# Shaping a minibinder against a TonB C-terminal domain

Our target is a TonB C-terminal domain-containing protein from unclassified Flavobacteriaceae.

Target sequence: MTCFFSCKYFTKQKIDTTRLDSISFTSVDKYPSFKVCDSVFEKNEKRDCFRMTIHREITRSLATYEIKVKKEIDEVIQVVITINSDKNIVLTSIEASQDIYREIPDIEIIIKKAIADLPEVFPAIKKSIPVTSEYMLPIRIKLKNQTPK

Starting binder: NFSPDLLSIAQLMALRRKLKEYPKSEAKEVIKDFFRSIGLEVGDIEEAAEEMYRFFKDVFPDEEEQ

Computed backbone of the complex, before any changes:
Amino acid sequence: MTCFFSCKYFTKQKIDTTRLDSISFTSVDKYPSFKVCDSVFEKNEKRDCFRMTIHREITRSLATYEIKVKKEIDEVIQVVITINSDKNIVLTSIEASQDIYREIPDIEIIIKKAIADLPEVFPAIKKSIPVTSEYMLPIRIKLKNQTPK
Amino acid sequence: NFSPDLLSIAQLMALRRKLKEYPKSEAKEVIKDFFRSIGLEVGDIEEAAEEMYRFFKDVFPDEEEQ
């Protein structure tokens, strides 16, 4: 199954959370991390710190945009990113409903900007070597109708 | 308006560790107690606890331990 390798930025693809977890869990000795997580030593807590930090930074970046919607949105989208061994982070795919694309046509540009603004990431480690890894990030998009007048 | 951004990553990690000690049904009370313990000023503490609960549910979409 190769649906992740030819990602178009607006391609709707099913991202199996189980598959992503299997890749991350079985493939690396250390998960990717941010400097703020350096004081966290336990492997599972370090992964939790990474997930919490990246989720917070992306949602903080999204919150800088004034997004007006005609229909209330409260939806979790699936954002797949690739963290390259050279620390480069790229958007691999977004799985979101048609409502998201209709109400936020710039969603891909906005997510790419959020990824570009992430703090320096330390890539995953396998056998003492930095390796490229993929992660699925559930991101909540919660927007109220802002055109009531 | 409350945002998880008001907490440091260290505070978020501490709260997550605390939440793992309690059933899901007690999560919002644990969150409110945590806010009080760190002196966090929020307008509507019930709404703030709900938003923090959702943050953890979104970041860690596990179900067990209810």

Every structure and every change in binding here is a prediction, not a measurement.

## The first helix and the loop before it

We begin with Ser8Val + Arg16Glu, and binding-wise, the variant is predicted to be severely impaired. In the parent, our starting design, Ser8 only grazes the target's Arg56, while Arg16 rests against the target's Met52 and forms a salt bridge with its Asp48. The variant has no reliable pose to inspect. Placing a negative charge opposite Asp48 is the likely problem, although valine may contribute.

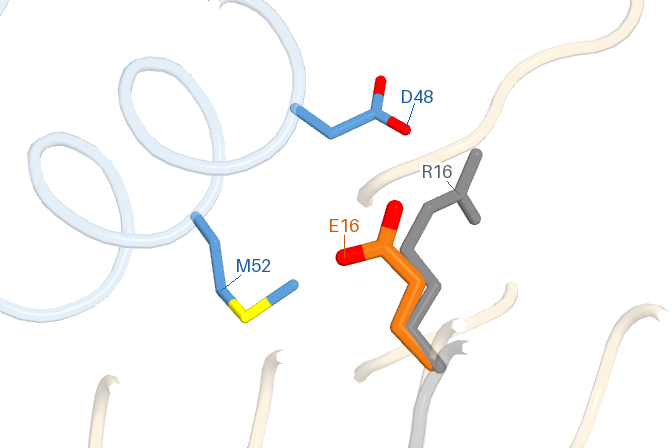
Arg16Glu, laid onto the parent's pose near target Asp48 and Met52, with the old side chain gray, the new one orange and target residues blue. Dashes in these pictures mark polar contacts in a single prediction; the description keeps to bonds found in a majority of the models.

Now Leu7Ile versus the parent: weaker predicted binding. Either residue in this binder loop hydrogen-bonds to the target's Arg56 through its backbone, and the binder's Pro4 now leans on that arginine too. The contacts don't explain the drop.

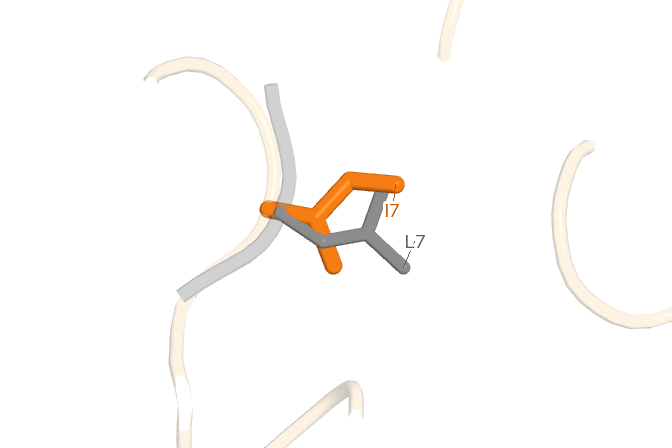
Leu7Ile, with no target residue close enough to be drawn.

## The third helix and the loop at Arg56

What happens to predicted binding with Val59Leu + Glu65Asp is that it goes up. Val59, on the binder's third helix, lies against the target's Arg51, Met52 and His55. The longer leucine keeps those partners and reaches Pro138 on a target strand. Elsewhere, the binder's Pro4 gains a backbone hydrogen bond to target Arg56, and its Ile9 meets target Met52. Binder residue 65 has no lasting contact either way, so leucine's reach is the likelier cause. This variant becomes the parent.

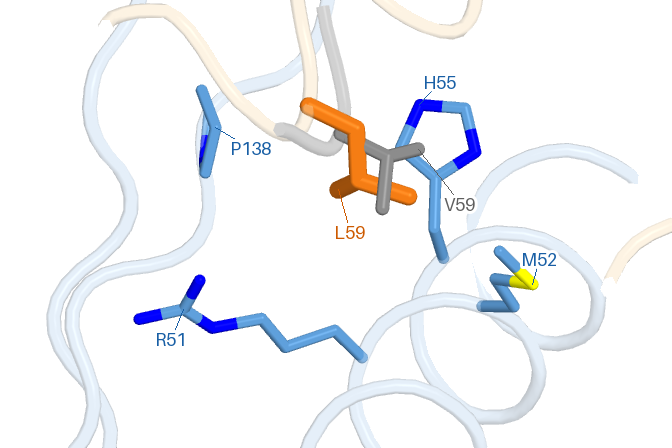
Val59Leu with target Arg51, Met52, His55 and Pro138.

The computed verdict on Leu7His + Arg54His is sharply reduced binding. His7 loses the backbone hydrogen bond to the target's Arg56, as does the binder's Pro4. On the third helix, Arg54 has a salt bridge to target Asp74, despite sitting near the positive target residues Arg140 and Lys142. Histidine still touches Arg140 but gives up that bridge. Either substitution could be responsible.

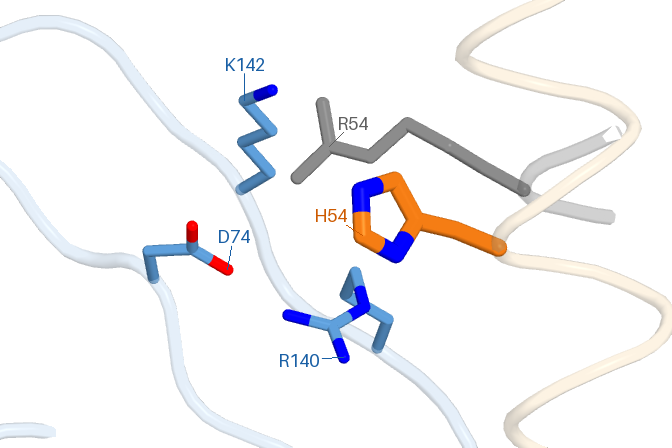
Arg54His with target Asp74, Arg140 and Lys142.

Leu7Asn + Asp65Gly: a much worse binder, by prediction. Asn7 keeps the backbone bond to the target's Arg56, but the binder's Pro4 loses its own, and Asp5 beside it loses a salt bridge to that arginine and its packing against target Arg60. Binder residue 65 still has no steady partner. Perhaps a polar side chain at 7 unsettles the loop.

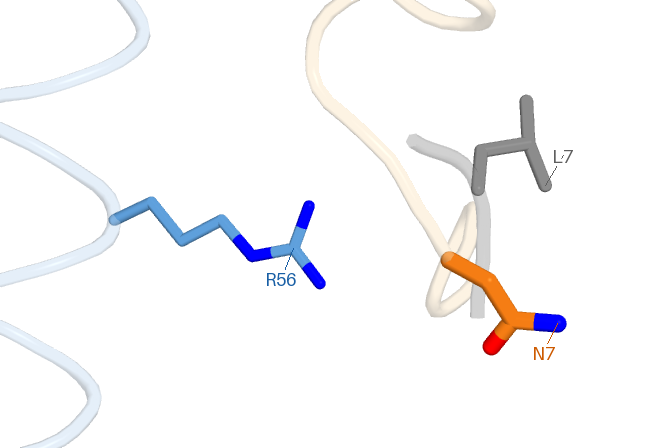
Leu7Asn with target Arg56.

When Asp58Leu is introduced into the parent, predicted binding improves. The aspartate, on the third helix, forms a salt bridge with the target's Arg140. Leucine instead settles against the target's Val76 and Pro138, and the binder's Glu51 takes over the pairing with Arg140. The neighboring Leu59 lets go of target Arg51 and Pro138, yet the trade is favorable, presumably because covering a nonpolar patch is worth more than an ion pair that competes with water. We carry Leu58 forward.

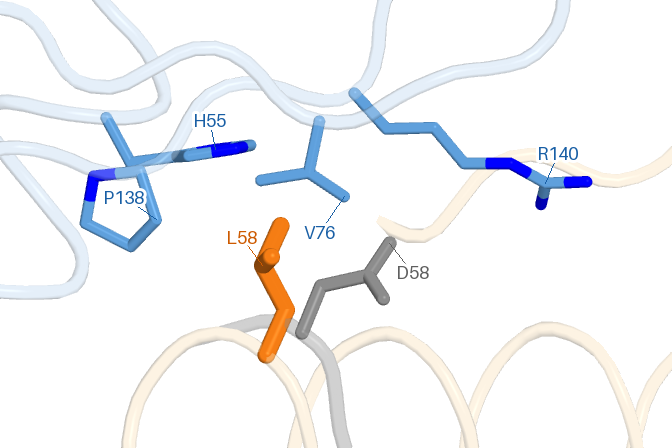
Asp58Leu with target His55, Val76, Pro138 and Arg140.

## Around Met52 and the target's strands

Binding-wise, the Pro4Ala + Leu12Ile + Phe60Val + Asp65Pro variant is modelled as badly impaired. Ala4 retains the backbone bond to target Arg56, and Pro65 stays clear of the interface. But Ile12 only brushes the target's Met52, where leucine sits snugly, and Val60 keeps target Asp48 and Met52 while falling short of Arg51, which phenylalanine reaches. The pose shifts, and the binder's Ile9 also leaves Met52. Poorer coverage of that methionine is plausible, but we can't single out a substitution.

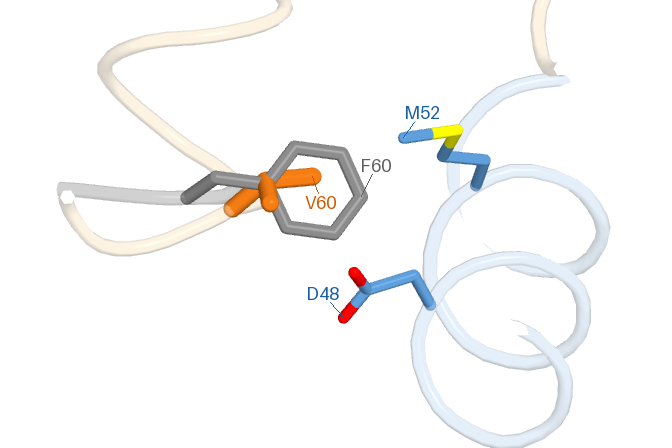
Phe60Val with target Asp48 and Met52, the old binder laid onto the new pose.

Arg54Ser + Leu59Val versus the parent: weaker in the prediction. Serine removes a positive charge near the target's Arg140, which sounds helpful, but it also loses most of the packing there. Val59 keeps target Met52 and His55 and adds Arg51. Meanwhile, the binder's Ile9 slips off Met52, and its Lys20 loses a salt bridge to target Asp48. Shortening these side chains may loosen the fit more widely.

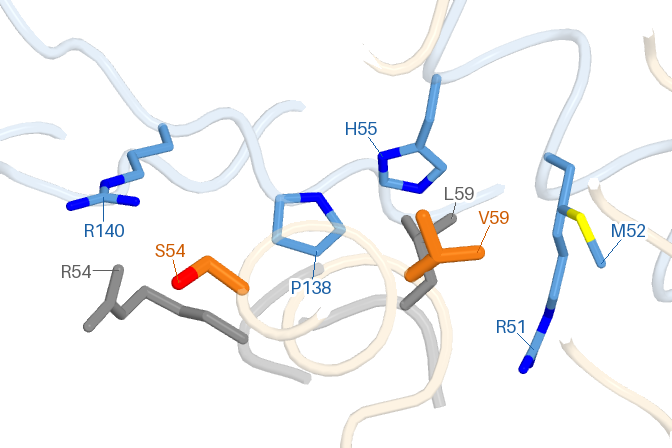
Leu59Val and Arg54Ser with target Arg51, Met52, His55, Pro138 and Arg140.

With Leu58Asn + Asp65Glu, predicted binding goes down. Asparagine is close to leucine in size, but its polar amide makes only glancing contact with the target's Val76, Pro138 and Arg140, and the pose moves. Since binder residue 65 remains unengaged, this suggests that position 58 needs a nonpolar surface.

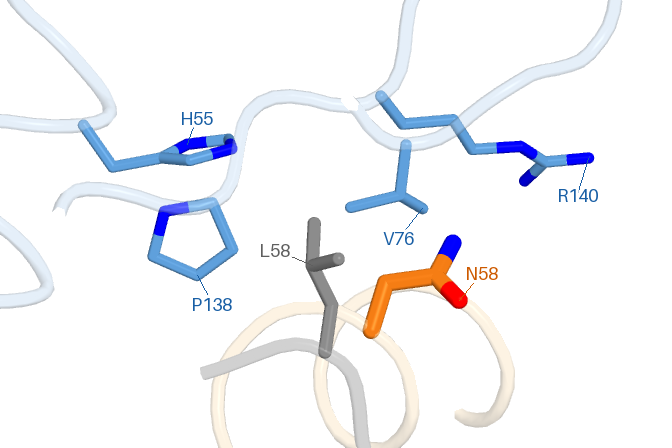
Leu58Asn with target His55, Val76, Pro138 and Arg140.

## The binder's N-terminal loop and its helices

The verdict on Leu7Glu is greatly reduced predicted binding. You might expect glutamate to pair with the target's Arg56, but no salt bridge appears. Residue 7 keeps its backbone bond to that arginine, while the binder's Leu6 gains one and Pro4 loses one. This lone substitution suggests that the side chain matters for how the loop is arranged.

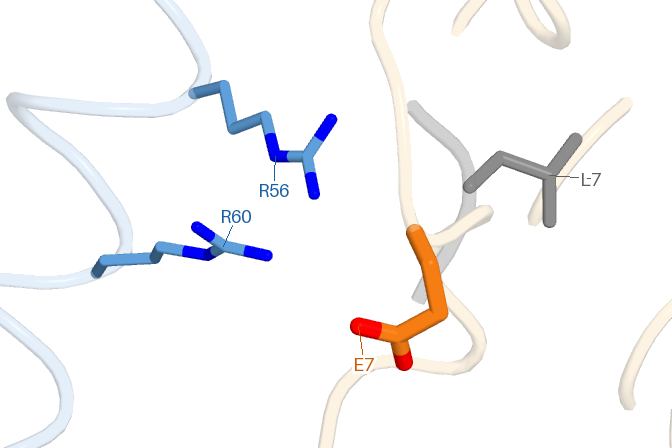
Leu7Glu with target Arg56 and Arg60, the old binder laid onto the new pose.

Arg54Glu + Leu58Asp + Leu59Val + Asp65Glu: a worse binder, as computed. Glu54 offers the target's Arg140 an opposite charge but hardly engages it. Asp58 restores its salt bridge to Arg140, abandoning target Val76 and Pro138, while the binder's Glu51 loses its bridge. Val59 adds packing and a backbone bond to target Arg51, and Glu65 has no stable contact. Taken together, the added acids don't seem to repay the loss of the leucines.

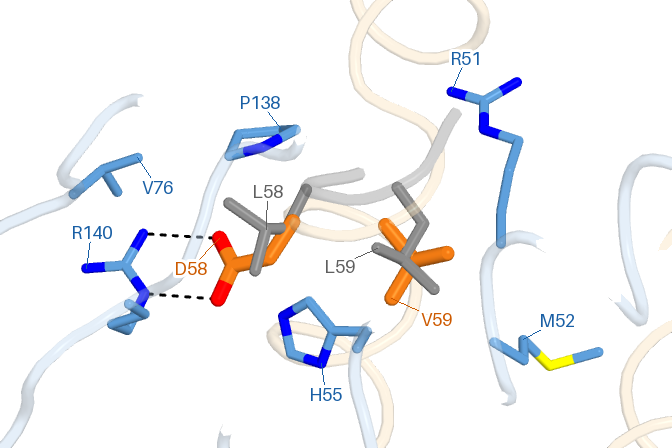
Leu59Val and Leu58Asp with target Arg51, Met52, His55, Val76, Pro138 and Arg140.

When we put Asp5Gln into the parent, predicted binding is left essentially unchanged. The aspartate in the binder's loop forms salt bridges with target Arg56 and Arg60. Glutamine gives these up, lying against Arg56 and hydrogen-bonding to target Thr59 instead. Apparently neutral contacts can stand in for charged ones here. The parent keeps Asp5.

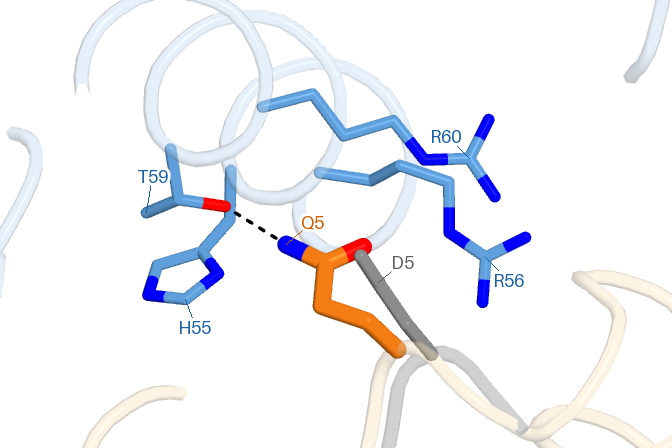
Asp5Gln with target His55, Arg56, Thr59 and Arg60.

Binding-wise, the Ile9Trp variant is expected to be heavily impaired. Ile9, on the first helix, nestles against the target's Met52 and Arg56. Tryptophan trades these for target Val36 and Cys49, plus a hydrogen bond to Thr53. The binder's Met13 also comes off target Asp48, and its Phe56 comes off Met52. The rigid ring is probably too bulky to let those other residues seat properly.

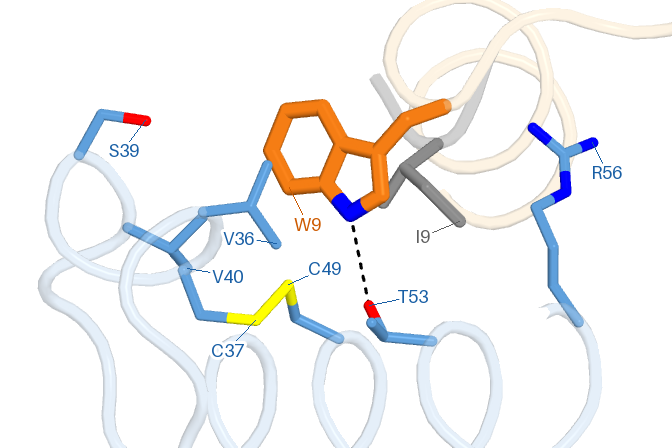
Ile9Trp with target Val36, Cys37, Ser39, Val40, Cys49, Thr53 and Arg56.

Leu7Val versus the parent: about equivalent in predicted binding. The backbone bond to the target's Arg56 survives, and the other contacts hold. A nonpolar side chain may help support this loop, but the contacts don't tell us why valine is tolerated when isoleucine is not. Leu7 stays.

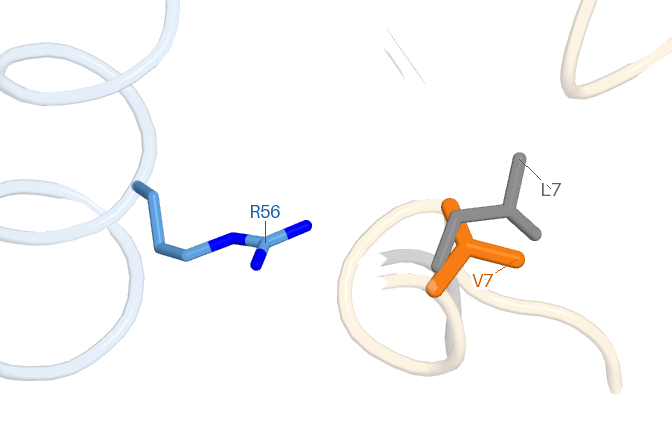
Leu7Val with target Arg56.

What happens with Phe2Tyr + Ile9Met + Met13Ile + Lys24Ala is that predicted binding goes up. Met9 keeps isoleucine's partners, target Met52 and Arg56, and extends to Cys49 and Thr53. A turn along the helix, Ile13 holds target Glu45, Cys49 and Met52 but releases Asp48. Tyr2 just skims target His55, and binder residue 24 has no steady contact before or after. On the third helix, Phe55 gains target Met52 and Leu59 regains Pro138, though Glu51 loses its bridge to Arg140. Flexible methionine may fit where tryptophan cannot, but the credit belongs to the set, which we carry forward as the new parent.

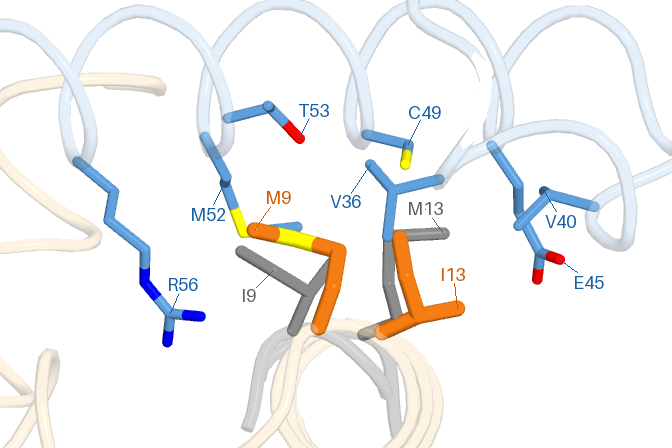
Met13Ile and Ile9Met with target Val36, Val40, Glu45, Cys49, Met52, Thr53 and Arg56.

## Across from Asp48 and Arg51

The modelled verdict on Leu12Ala + Arg17Asn + Arg54Asn + Phe60His is drastically reduced binding. No trustworthy pose emerges, so we reason from the parent. There, Leu12 covers the target's Met52, Arg17 forms a salt bridge with its Glu45, and Arg54 sits near its like-charged Arg140. Phe60, in the loop after the third helix, lies across target Asp48, Arg51 and Met52. Losing nonpolar surface and a charge pair together is probably too much.

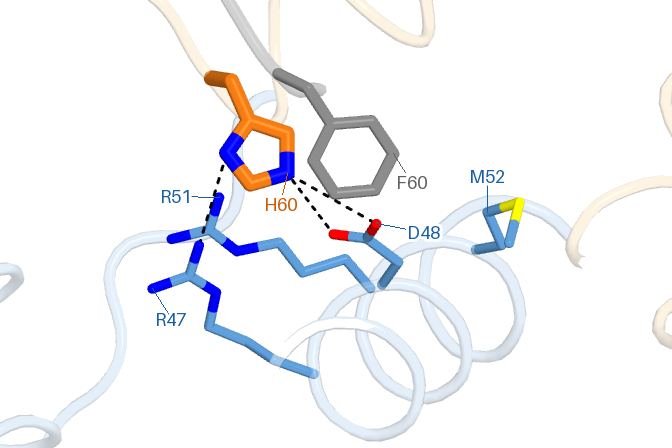
Phe60His with target Arg47, Asp48, Arg51 and Met52.

Leu7Gly + Ser8Glu + Phe60Leu + Glu63Gln: a far worse binder, by prediction. Again, the binder can't be placed with confidence. In the parent, Ser8 merely grazes target Arg56, and Glu63 has no lasting partner. Glycine could slacken the loop that bonds to Arg56, while leucine removes the ring lying over target Asp48, Arg51 and Met52. We can't separate these effects.

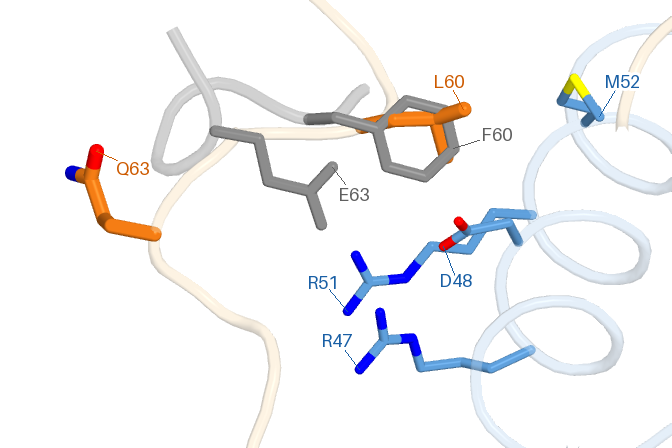
Phe60Leu and Glu63Gln with target Arg47, Asp48, Arg51 and Met52.

When Lys57Arg + Glu63Asp is introduced, predicted binding stays about the same. Both substitutions preserve charge, and neither position, on the binder's third and fourth helices, holds a steady target contact before or after. We keep the parent.

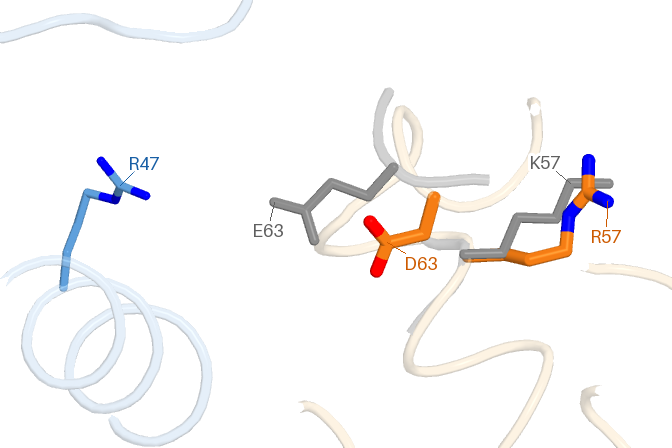
Glu63Asp and Lys57Arg with target Arg47.

## The interface as a whole

The best design carries Phe2Tyr + Ile9Met + Met13Ile + Lys24Ala + Asp58Leu + Val59Leu + Glu65Asp. It has a confidently modelled interface and is predicted to bind far better than the starting design.

Final binder: NYSPDLLSMAQLIALRRKLKEYPASEAKEVIKDFFRSIGLEVGDIEEAAEEMYRFFKLLFPDEEDQ

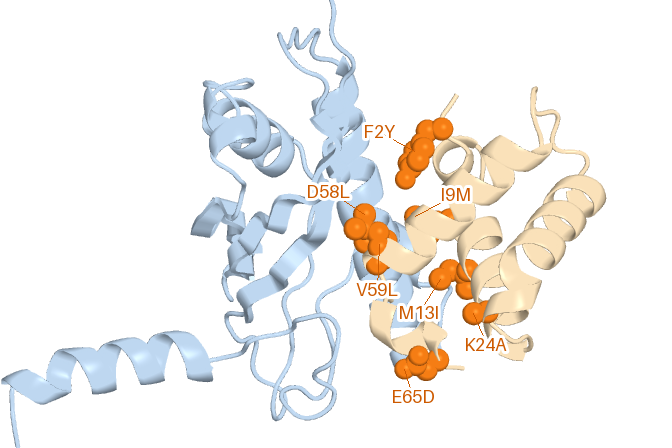
The whole final complex, with the target pale blue, the binder pale orange and side chains that differ from the start as orange spheres.

So what does this target want? The predictions favor a close nonpolar fit around its Met52, supplied by the binder's Met9, Leu12, Ile13, Phe55, Leu59 and Phe60. They also favor leucine at binder position 58, covering target Val76 and Pro138, over an aspartate paired with Arg140. That preference is isolated by a single substitution, whereas the support for Met9, Ile13 and Leu59 comes from combinations.

Beside this core, the favored design keeps positive side chains, with its Arg16 and Lys20 facing target Asp48 and its Arg17 facing Glu45. The N-terminal loop holds target Arg56 through backbone hydrogen bonds, and does best with leucine or valine at 7 and either aspartate or glutamine at 5.

The predictions argue against tryptophan at binder position 9, and against glutamate or, less strongly, isoleucine at 7. With less certainty, because other substitutions come along, they also discourage glycine or other polar residues at 7, an acid at 16, asparagine at 58, and replacing Leu12, Arg54 or Phe60.